# Side-chain swaps in a minibinder against an AbiEii/AbiGii family toxin

The target is a bacterial nucleotidyl transferase of the AbiEii/AbiGii toxin family.

Target sequence: MQDLIRQERFEIEVLDRLRSGRFLDSLIFTGGTMLRLCYGLNRFSIDLDFYLYKEIDARDYFRRLKEYLSRYYVIKDAENKFYTMIFEIKSKDFPRSLKIEIRKKTGKFKTDLSIAYSKYADKQVLVRSLSLEEVMMSKIEAFLGRKEIRDVFDMEFLVKRGIEIKASKDEIKRLIDNILSLKKKDYSVKLGSILEAEDRRYYSSENFKILVMKLQEKI

Starting binder sequence: GDPPTFIVFIEVPKKRFGLTDDEVVKLMLLVRDEFAGKGLKHIKLRDENIIFEFELPAGPTEAENLQKAKDIAKELMAYADRAAEQIKAERGQ

This is the structural model for those sequences.
Amino acid sequence: MQDLIRQERFEIEVLDRLRSGRFLDSLIFTGGTMLRLCYGLNRFSIDLDFYLYKEIDARDYFRRLKEYLSRYYVIKDAENKFYTMIFEIKSKDFPRSLKIEIRKKTGKFKTDLSIAYSKYADKQVLVRSLSLEEVMMSKIEAFLGRKEIRDVFDMEFLVKRGIEIKASKDEIKRLIDNILSLKKKDYSVKLGSILEAEDRRYYSSENFKILVMKLQEKI
Amino acid sequence: GDPPTFIVFIEVPKKRFGLTDDEVVKLMLLVRDEFAGKGLKHIKLRDENIIFEFELPAGPTEAENLQKAKDIAKELMAYADRAAEQIKAERGQ
């Protein structure tokens, strides 16, 4: 628990550092950490995930960002891959490394200007965030592919905020089957380890009733 | 399980405040600070609108929840209007 709190402080510090260096302007913030810091998702999230705007020269951006981060952090890994760039950074002030993944995207995305915030940190950071509608589509695709309970948790969070599940009837049936196939250890270990204490009791005995009900209405 | 809650969205055109884009950001940060302990979960700017999301404890009736939503909206708008006027007053200082 203390490591997850410190990780969240690290995330806010890095977001603020990226803003100060004018690197955040080229990025769309997304993923579980965006949901946590911008929307109050009630689970911890340990990575920073972004999309890079298509008009940005990715090779130049990677070089400049690597140089900038090296001024403040130990670079444990930095790779500029075909579809993504990955940094893993470490600071003596934090017990764990922080992974930053920046996906090279070619489409237009609906975004918002949001405030990244944590009750454990003393800074607020203005970010360009991927719209919740776009995040839902991404979460559906991910869960159909990898069956991670965190994606189900995030989808239910989004449903509670009025975000529509847009999927074919066959995909909806697959989503339901995948949710119902989750095992006790998925709830108690994988999800329980990233929940605050208050939420652990609920999810030890509850199986995403709101999400499943909404999915069933669509078939 | 957890006490029941409900979500309130309040959408306000940014032009209501007569602020520059940088000043709108300052307003959003001020509101975030003021309402963090009052159920405010998110502020975003989309398509020239500022959207505020509150998560509030649910009462026993729909009428009570509607009244809670009206009360927080009134408090929010009163604060935001005052903060916007203060931001304007500080121009050139």

However plausible they look, the structures and binding effects described here are all computed, not measured.

## The binder's sheet, N-terminal loop and first helix

E53->V, in the binder's third strand, gives a poorer predicted binder than the starting design. The glutamate lies against target R161 and forms a salt bridge with it. Valine may be too short to reach this surface, but the variant cannot be placed reliably on the target, so its contacts are unknown. E53 stays.

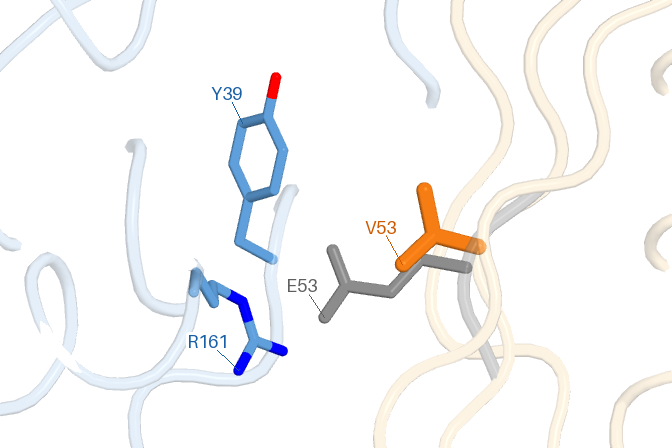
E53->V near target Y39 and R161, with the old side chain in gray, the new one in orange and target residues in blue. Dashes in these pictures mark polar contacts in a single prediction; only those that persist from model to model count as bonds in the text.

D2->P, in the N-terminal loop, makes a better predicted binder and is carried forward. The aspartate sits close to target E198 and D199, which share its negative charge, whereas proline rests against target Y202. Relief of repulsion and a nonpolar contact with the aromatic ring could both contribute.

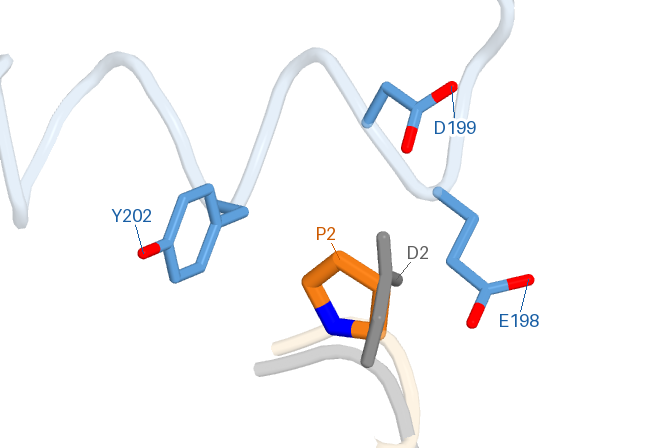
D2->P with target E198, D199 and Y202.

With D33->K in the first helix, the design is again a better predicted binder, and the swap is kept. The aspartate's hydrogen bond to target Q124 disappears, and lysine only grazes that residue. Elsewhere, binder I7 gains contact with target K160. The local contacts do not explain the improvement.

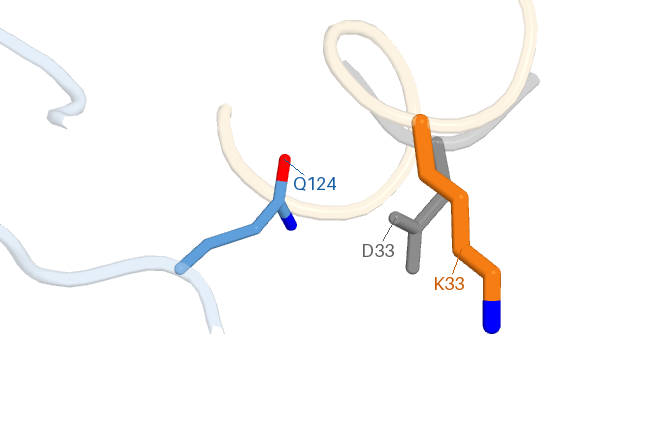
D33->K beside target Q124.

I7->F, in the first strand, yields a poorer predicted binder than the best design so far and is set aside. Isoleucine touches target K160 and R161, while phenylalanine here touches only R161. Binder T5 and E55 also lose their polar links to K160, and binder E53 no longer lies snugly against R161. In this setting, the larger ring seems to unsettle its neighbours.

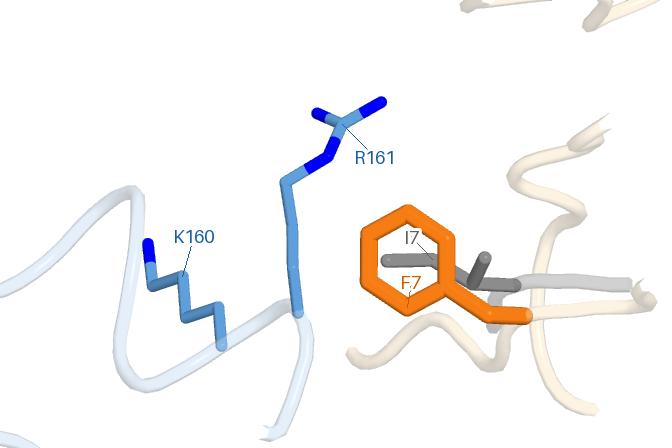
I7->F with target K160 and R161.

The variant I7->W + R32->N + K41->W is a far poorer predicted binder. W7 keeps target R161 but loses K160. In the first helix, N32 retains target I115 and hydrogen-bonds to Q124, but gives up arginine's contact with Y117. In the second strand, W41 leans on target G40, which lysine only skims. Binder T5, L29 and E53 lose contacts too. Any of the swaps could be responsible, and none is kept.

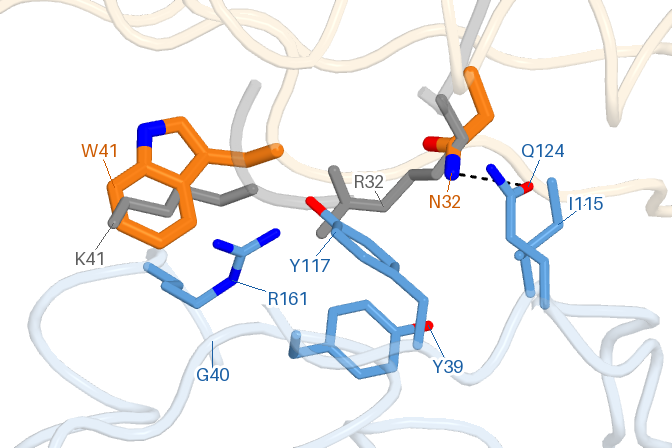
R32->N and K41->W among target Y39, G40, I115, Y117, Q124 and R161.

G1->Y + L29->T + L45->H also produces a much poorer predicted binder and is dropped. Binder position 1 hardly meets the target with either residue. In the helix, T29 largely loses leucine's contacts with target I115 and Q124. In the second strand, H45 keeps the backbone hydrogen bond to target L113 but no longer nestles against it, and binder R46 fits less closely against target D112. Replacing leucines with more polar residues beside a hydrophobic patch is a likely cost, though neither swap is tested alone.

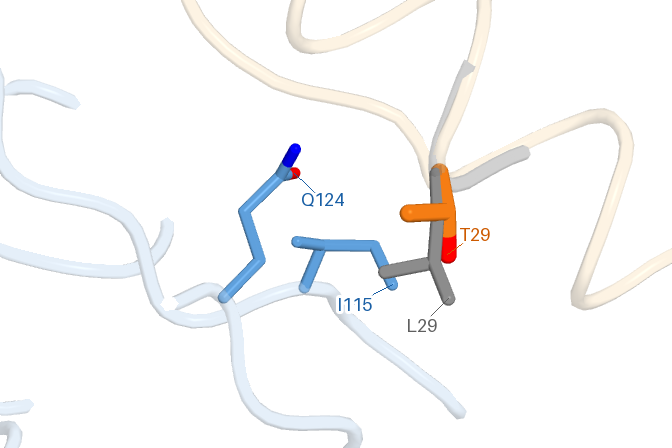
L29->T with target I115 and Q124.

Combining T5->D + A36->L + E53->W gives a far poorer predicted binder, so the best design so far stands. In the first strand, T5 hydrogen-bonds to target K160, while D5 finds no lasting partner despite its complementary charge. Loop residue 36 touches target Y117 either way. W53 spreads over target Y39, L132 and R161 without the salt bridge, and binder I7 and E55 lose their hold on K160. The broader reach of tryptophan evidently does not rescue this combination.

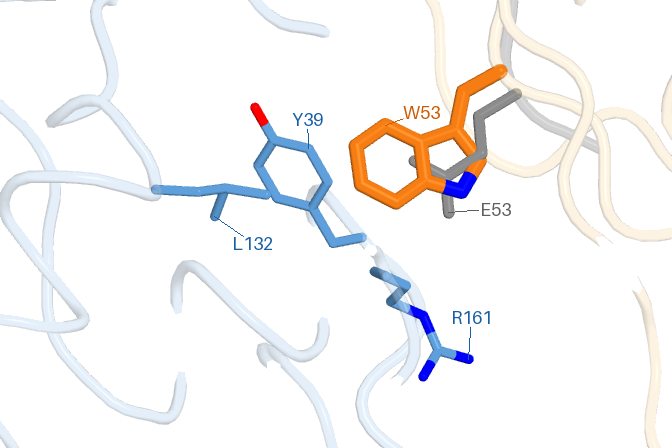
E53->W with target Y39, L132 and R161.

P2->L + I7->Y + E55->W is a much poorer predicted binder as well, and is discarded. L2 preserves the contact with target Y202, but Y7 keeps only target R161. In the third strand, W55 gives up salt bridges to target K160 and R161 for no stable contact, and binder T5 loses its bond to K160. Loss of K160 contacts recurs among the poorer variants, which suggests that they matter without proving it.

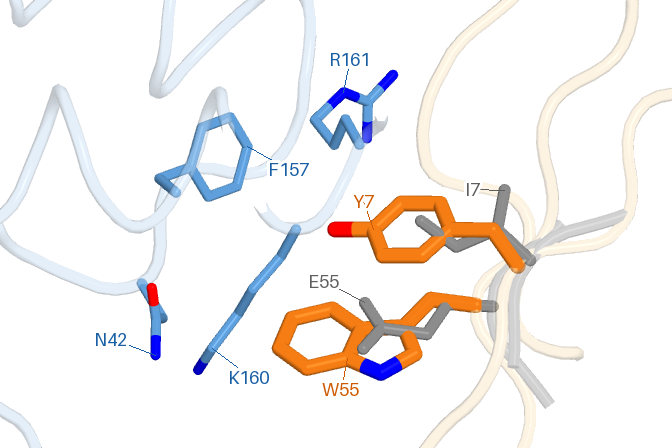
I7->Y and E55->W near target N42, F157, K160 and R161.

## Along the target's strands

L29->K, in the first helix, is a better predicted binder and becomes the best design so far. Lysine preserves leucine's contacts with target I115 and Q124 and adds a hydrogen bond to the Q124 backbone. Binder I43 also gains a backbone hydrogen bond with I115, although binder I7 slips away from target K160 and R161, and binder R32 from Q124. Lysine probably suits this spot because its carbon chain can stand in for leucine while its amino group reaches a polar partner.

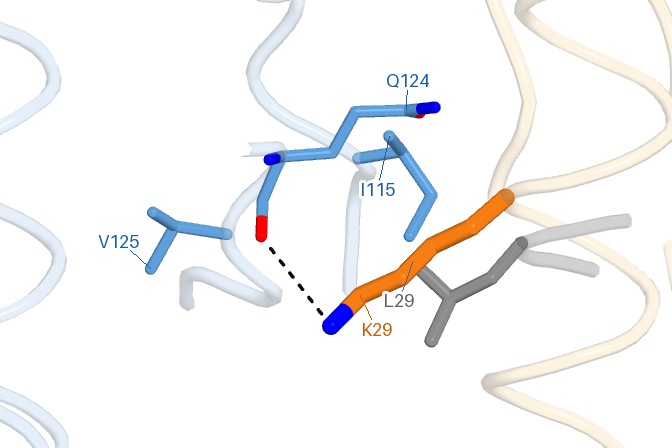
L29->K with target I115, Q124 and V125.

L45->F, in the second strand, makes neither a better nor a poorer predicted binder, so leucine stays. The backbone hydrogen bond to target L113 persists, and the ring adds contacts with target L113, I115 and L126. Meanwhile, binder V25 loses L126 and binder M28 loses I115. The ring appears to take over surface that the helix already covers.

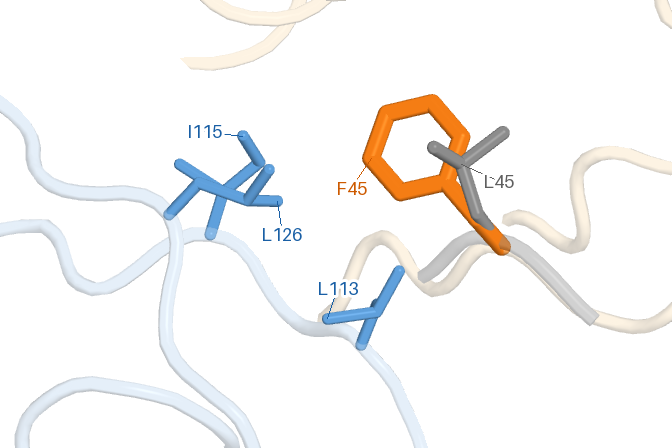
L45->F against target L113, I115 and L126.

The neighbouring swap K44->E leaves an about equally good predicted binder and is not adopted. A salt bridge with target D112 gives way to a close approach of negative charges, though the side chains still touch. The contacts would suggest a penalty. Perhaps water screens these charges enough that the pairing contributes little.

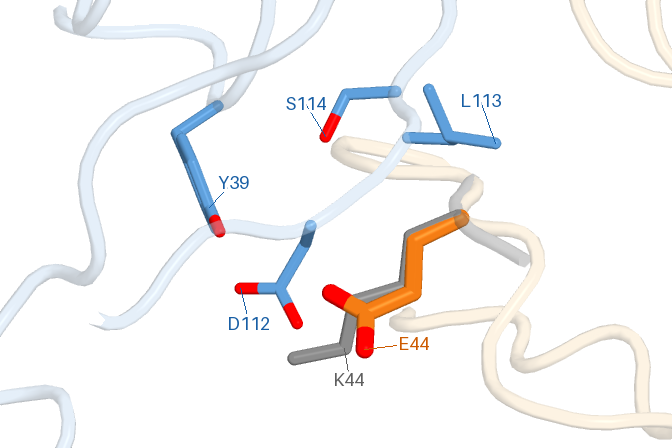
K44->E with target Y39, D112, L113 and S114.

I7->F + H42->G + I43->V gives a better predicted binder, and all three swaps are carried forward. F7 lies against target K160 and R161, where isoleucine now only brushes R161. In the second strand, G42 gives up histidine's contacts with target C38 and Y39 and its hydrogen bond to S114, while V43 keeps the backbone bond to target I115. Binder K44 gains contacts with Y39 and S114, including a hydrogen bond to Y39, and binder E55 loses its salt bridge to R161.

Removing the histidine may make room for K44, but no single swap can take the credit. Recall that I7->F alone gives a poorer predicted binder in an earlier background, where its ring misses K160. The same side chain can sit differently when the residues around it change.

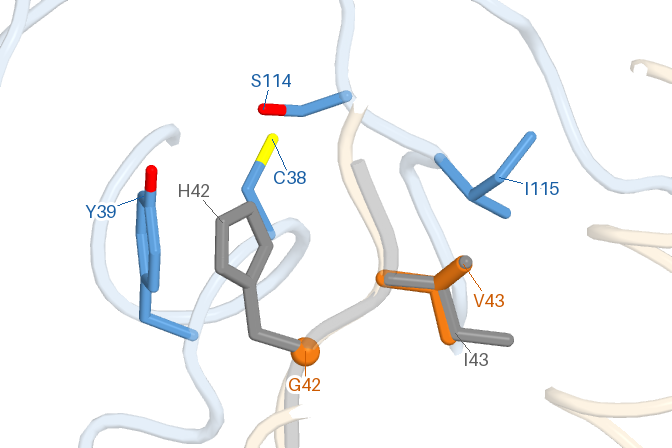
I43->V and H42->G with target C38, Y39, S114 and I115.

## Around target Y39, L113 and Y117

With E53->Q, the variant is about as good a predicted binder as the best design so far, and glutamate is retained. Glutamine has nearly the same shape and keeps the contact with target Y39, but loses the salt bridge to target R161. That charge pair seems dispensable here, so be wary of blaming the earlier valine result on charge alone.

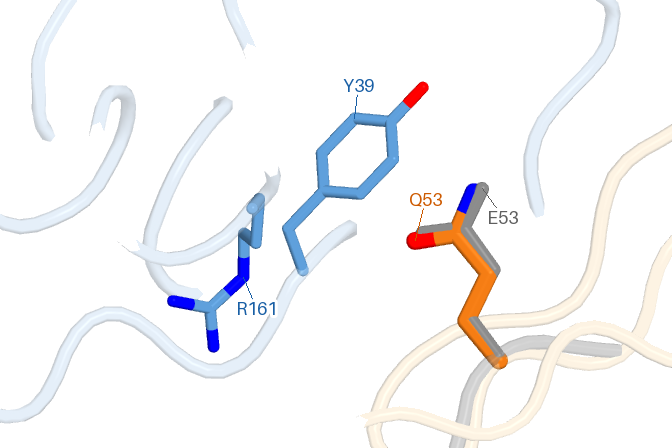
E53->Q beside target Y39 and R161.

L45->F, tried in this newer background, again gives a comparable predicted binder and is not kept. Both residues touch target L113 and bond to its backbone, and binder K41 gains a backbone hydrogen bond with target G40. Leucine apparently supplies all the hydrophobic bulk this position needs.

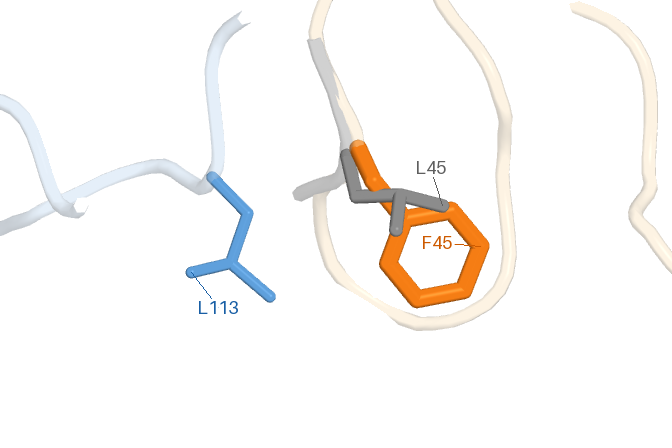
L45->F next to target L113.

After K44->I, the design is much the same as a predicted binder, so lysine remains. Isoleucine still contacts target Y39 and D112, but cannot make lysine's hydrogen bond or salt bridge and no longer reaches target S114. Binder R46 also loses its salt bridge to target E133. Together with the glutamate variant, this suggests that position 44 does not need a positive charge.

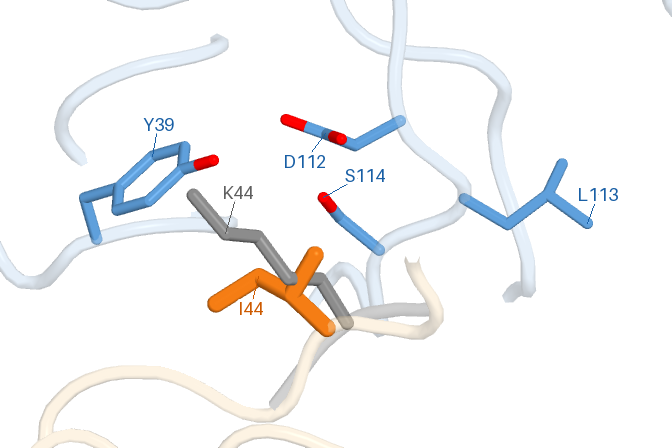
K44->I among target Y39, D112, L113 and S114.

A36->V, in the loop after the first helix, is a similarly good predicted binder and is left out. Alanine and valine both rest on target Y117. Binder R32 regains target Q124 while binder P2 loses target Y203, so the extra methyl groups seem to bring no net benefit.

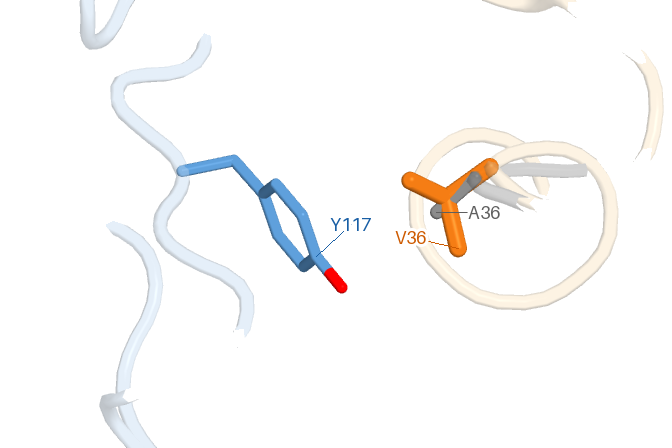
A36->V beside target Y117.

E53->M yields a predicted binder on a par with the best design so far, which stays as it is. Methionine keeps the contact with target Y39, and the salt bridge to target R161 passes to binder E55. As with glutamine, a fairly long, flexible side chain appears to be enough.

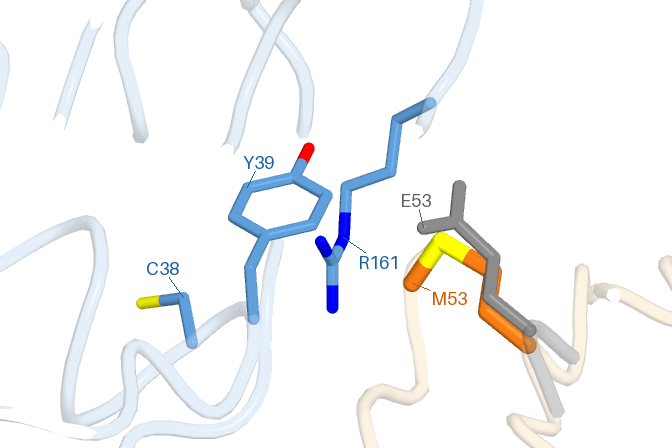
E53->M with target C38, Y39 and R161.

K41->R, in the second strand, makes an essentially equivalent predicted binder and is not taken up. Both side chains only skim target C38, Y39, G40 and R161. Little change is to be expected when a swap preserves charge at such a loosely engaged position.

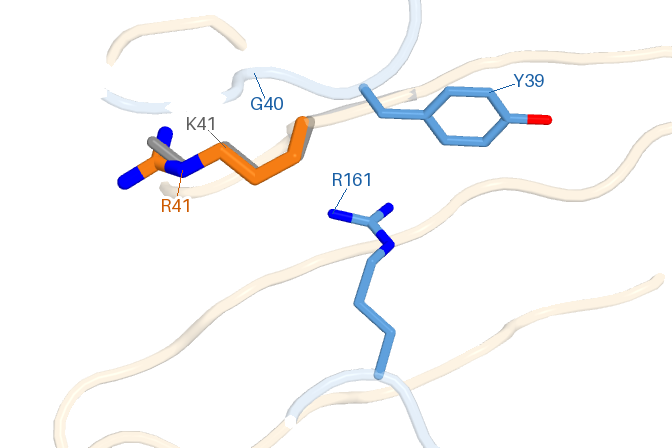
K41->R near target Y39, G40 and R161.

## The whole interface

The best design overall carries D2->P + I7->F + L29->K + D33->K + H42->G + I43->V. It is a far better predicted binder than the starting design, and its interface is modelled with confidence.

Final binder sequence: GPPPTFFVFIEVPKKRFGLTDDEVVKLMKLVRKEFAGKGLKGVKLRDENIIFEFELPAGPTEAENLQKAKDIAKELMAYADRAAEQIKAERGQ

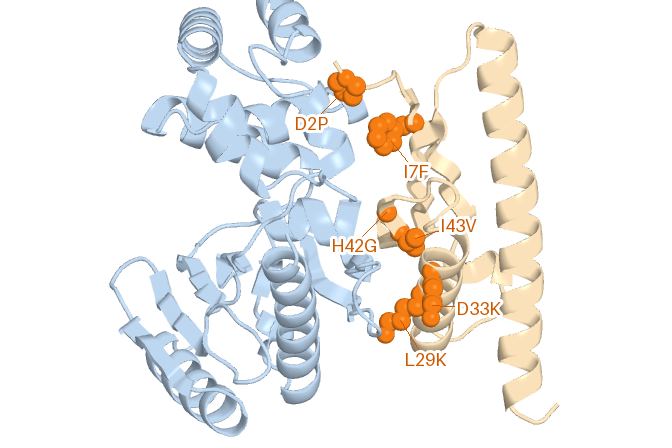
The final complex, with the target in pale blue, the binder in pale orange and the side chains that differ from the start as orange spheres.

The predictions favor a binder whose second strand pairs, through the backbones of positions 43 and 45, with target I115 and L113. Position 45 suits a hydrophobic residue, with leucine as good as phenylalanine. Alongside it, binder V25, M28, K29, R32 and A36 cover target L126, I115, Q124 and Y117. Lysine is preferred at 29, where it offers both nonpolar contact and a hydrogen bond, and over aspartate at 33, for reasons the contacts leave open.

Elsewhere, the predictions favor proline at binder position 2, against target Y202, and contact with target K160 and R161. Phenylalanine at 7 provides that contact in the design that also has K29, G42 and V43. Position 53 accepts glutamate, glutamine or methionine against target Y39. Position 44 tolerates changes of charge, and positions 36 and 41 tolerate conservative swaps.

The predictions argue against aspartate at binder position 2, near target E198 and D199, and against valine at 53. Less certainly, because the evidence comes from combined swaps, they also disfavor threonine at 29, histidine at 45, tryptophan or tyrosine at 7, and tryptophan at 53 or 55.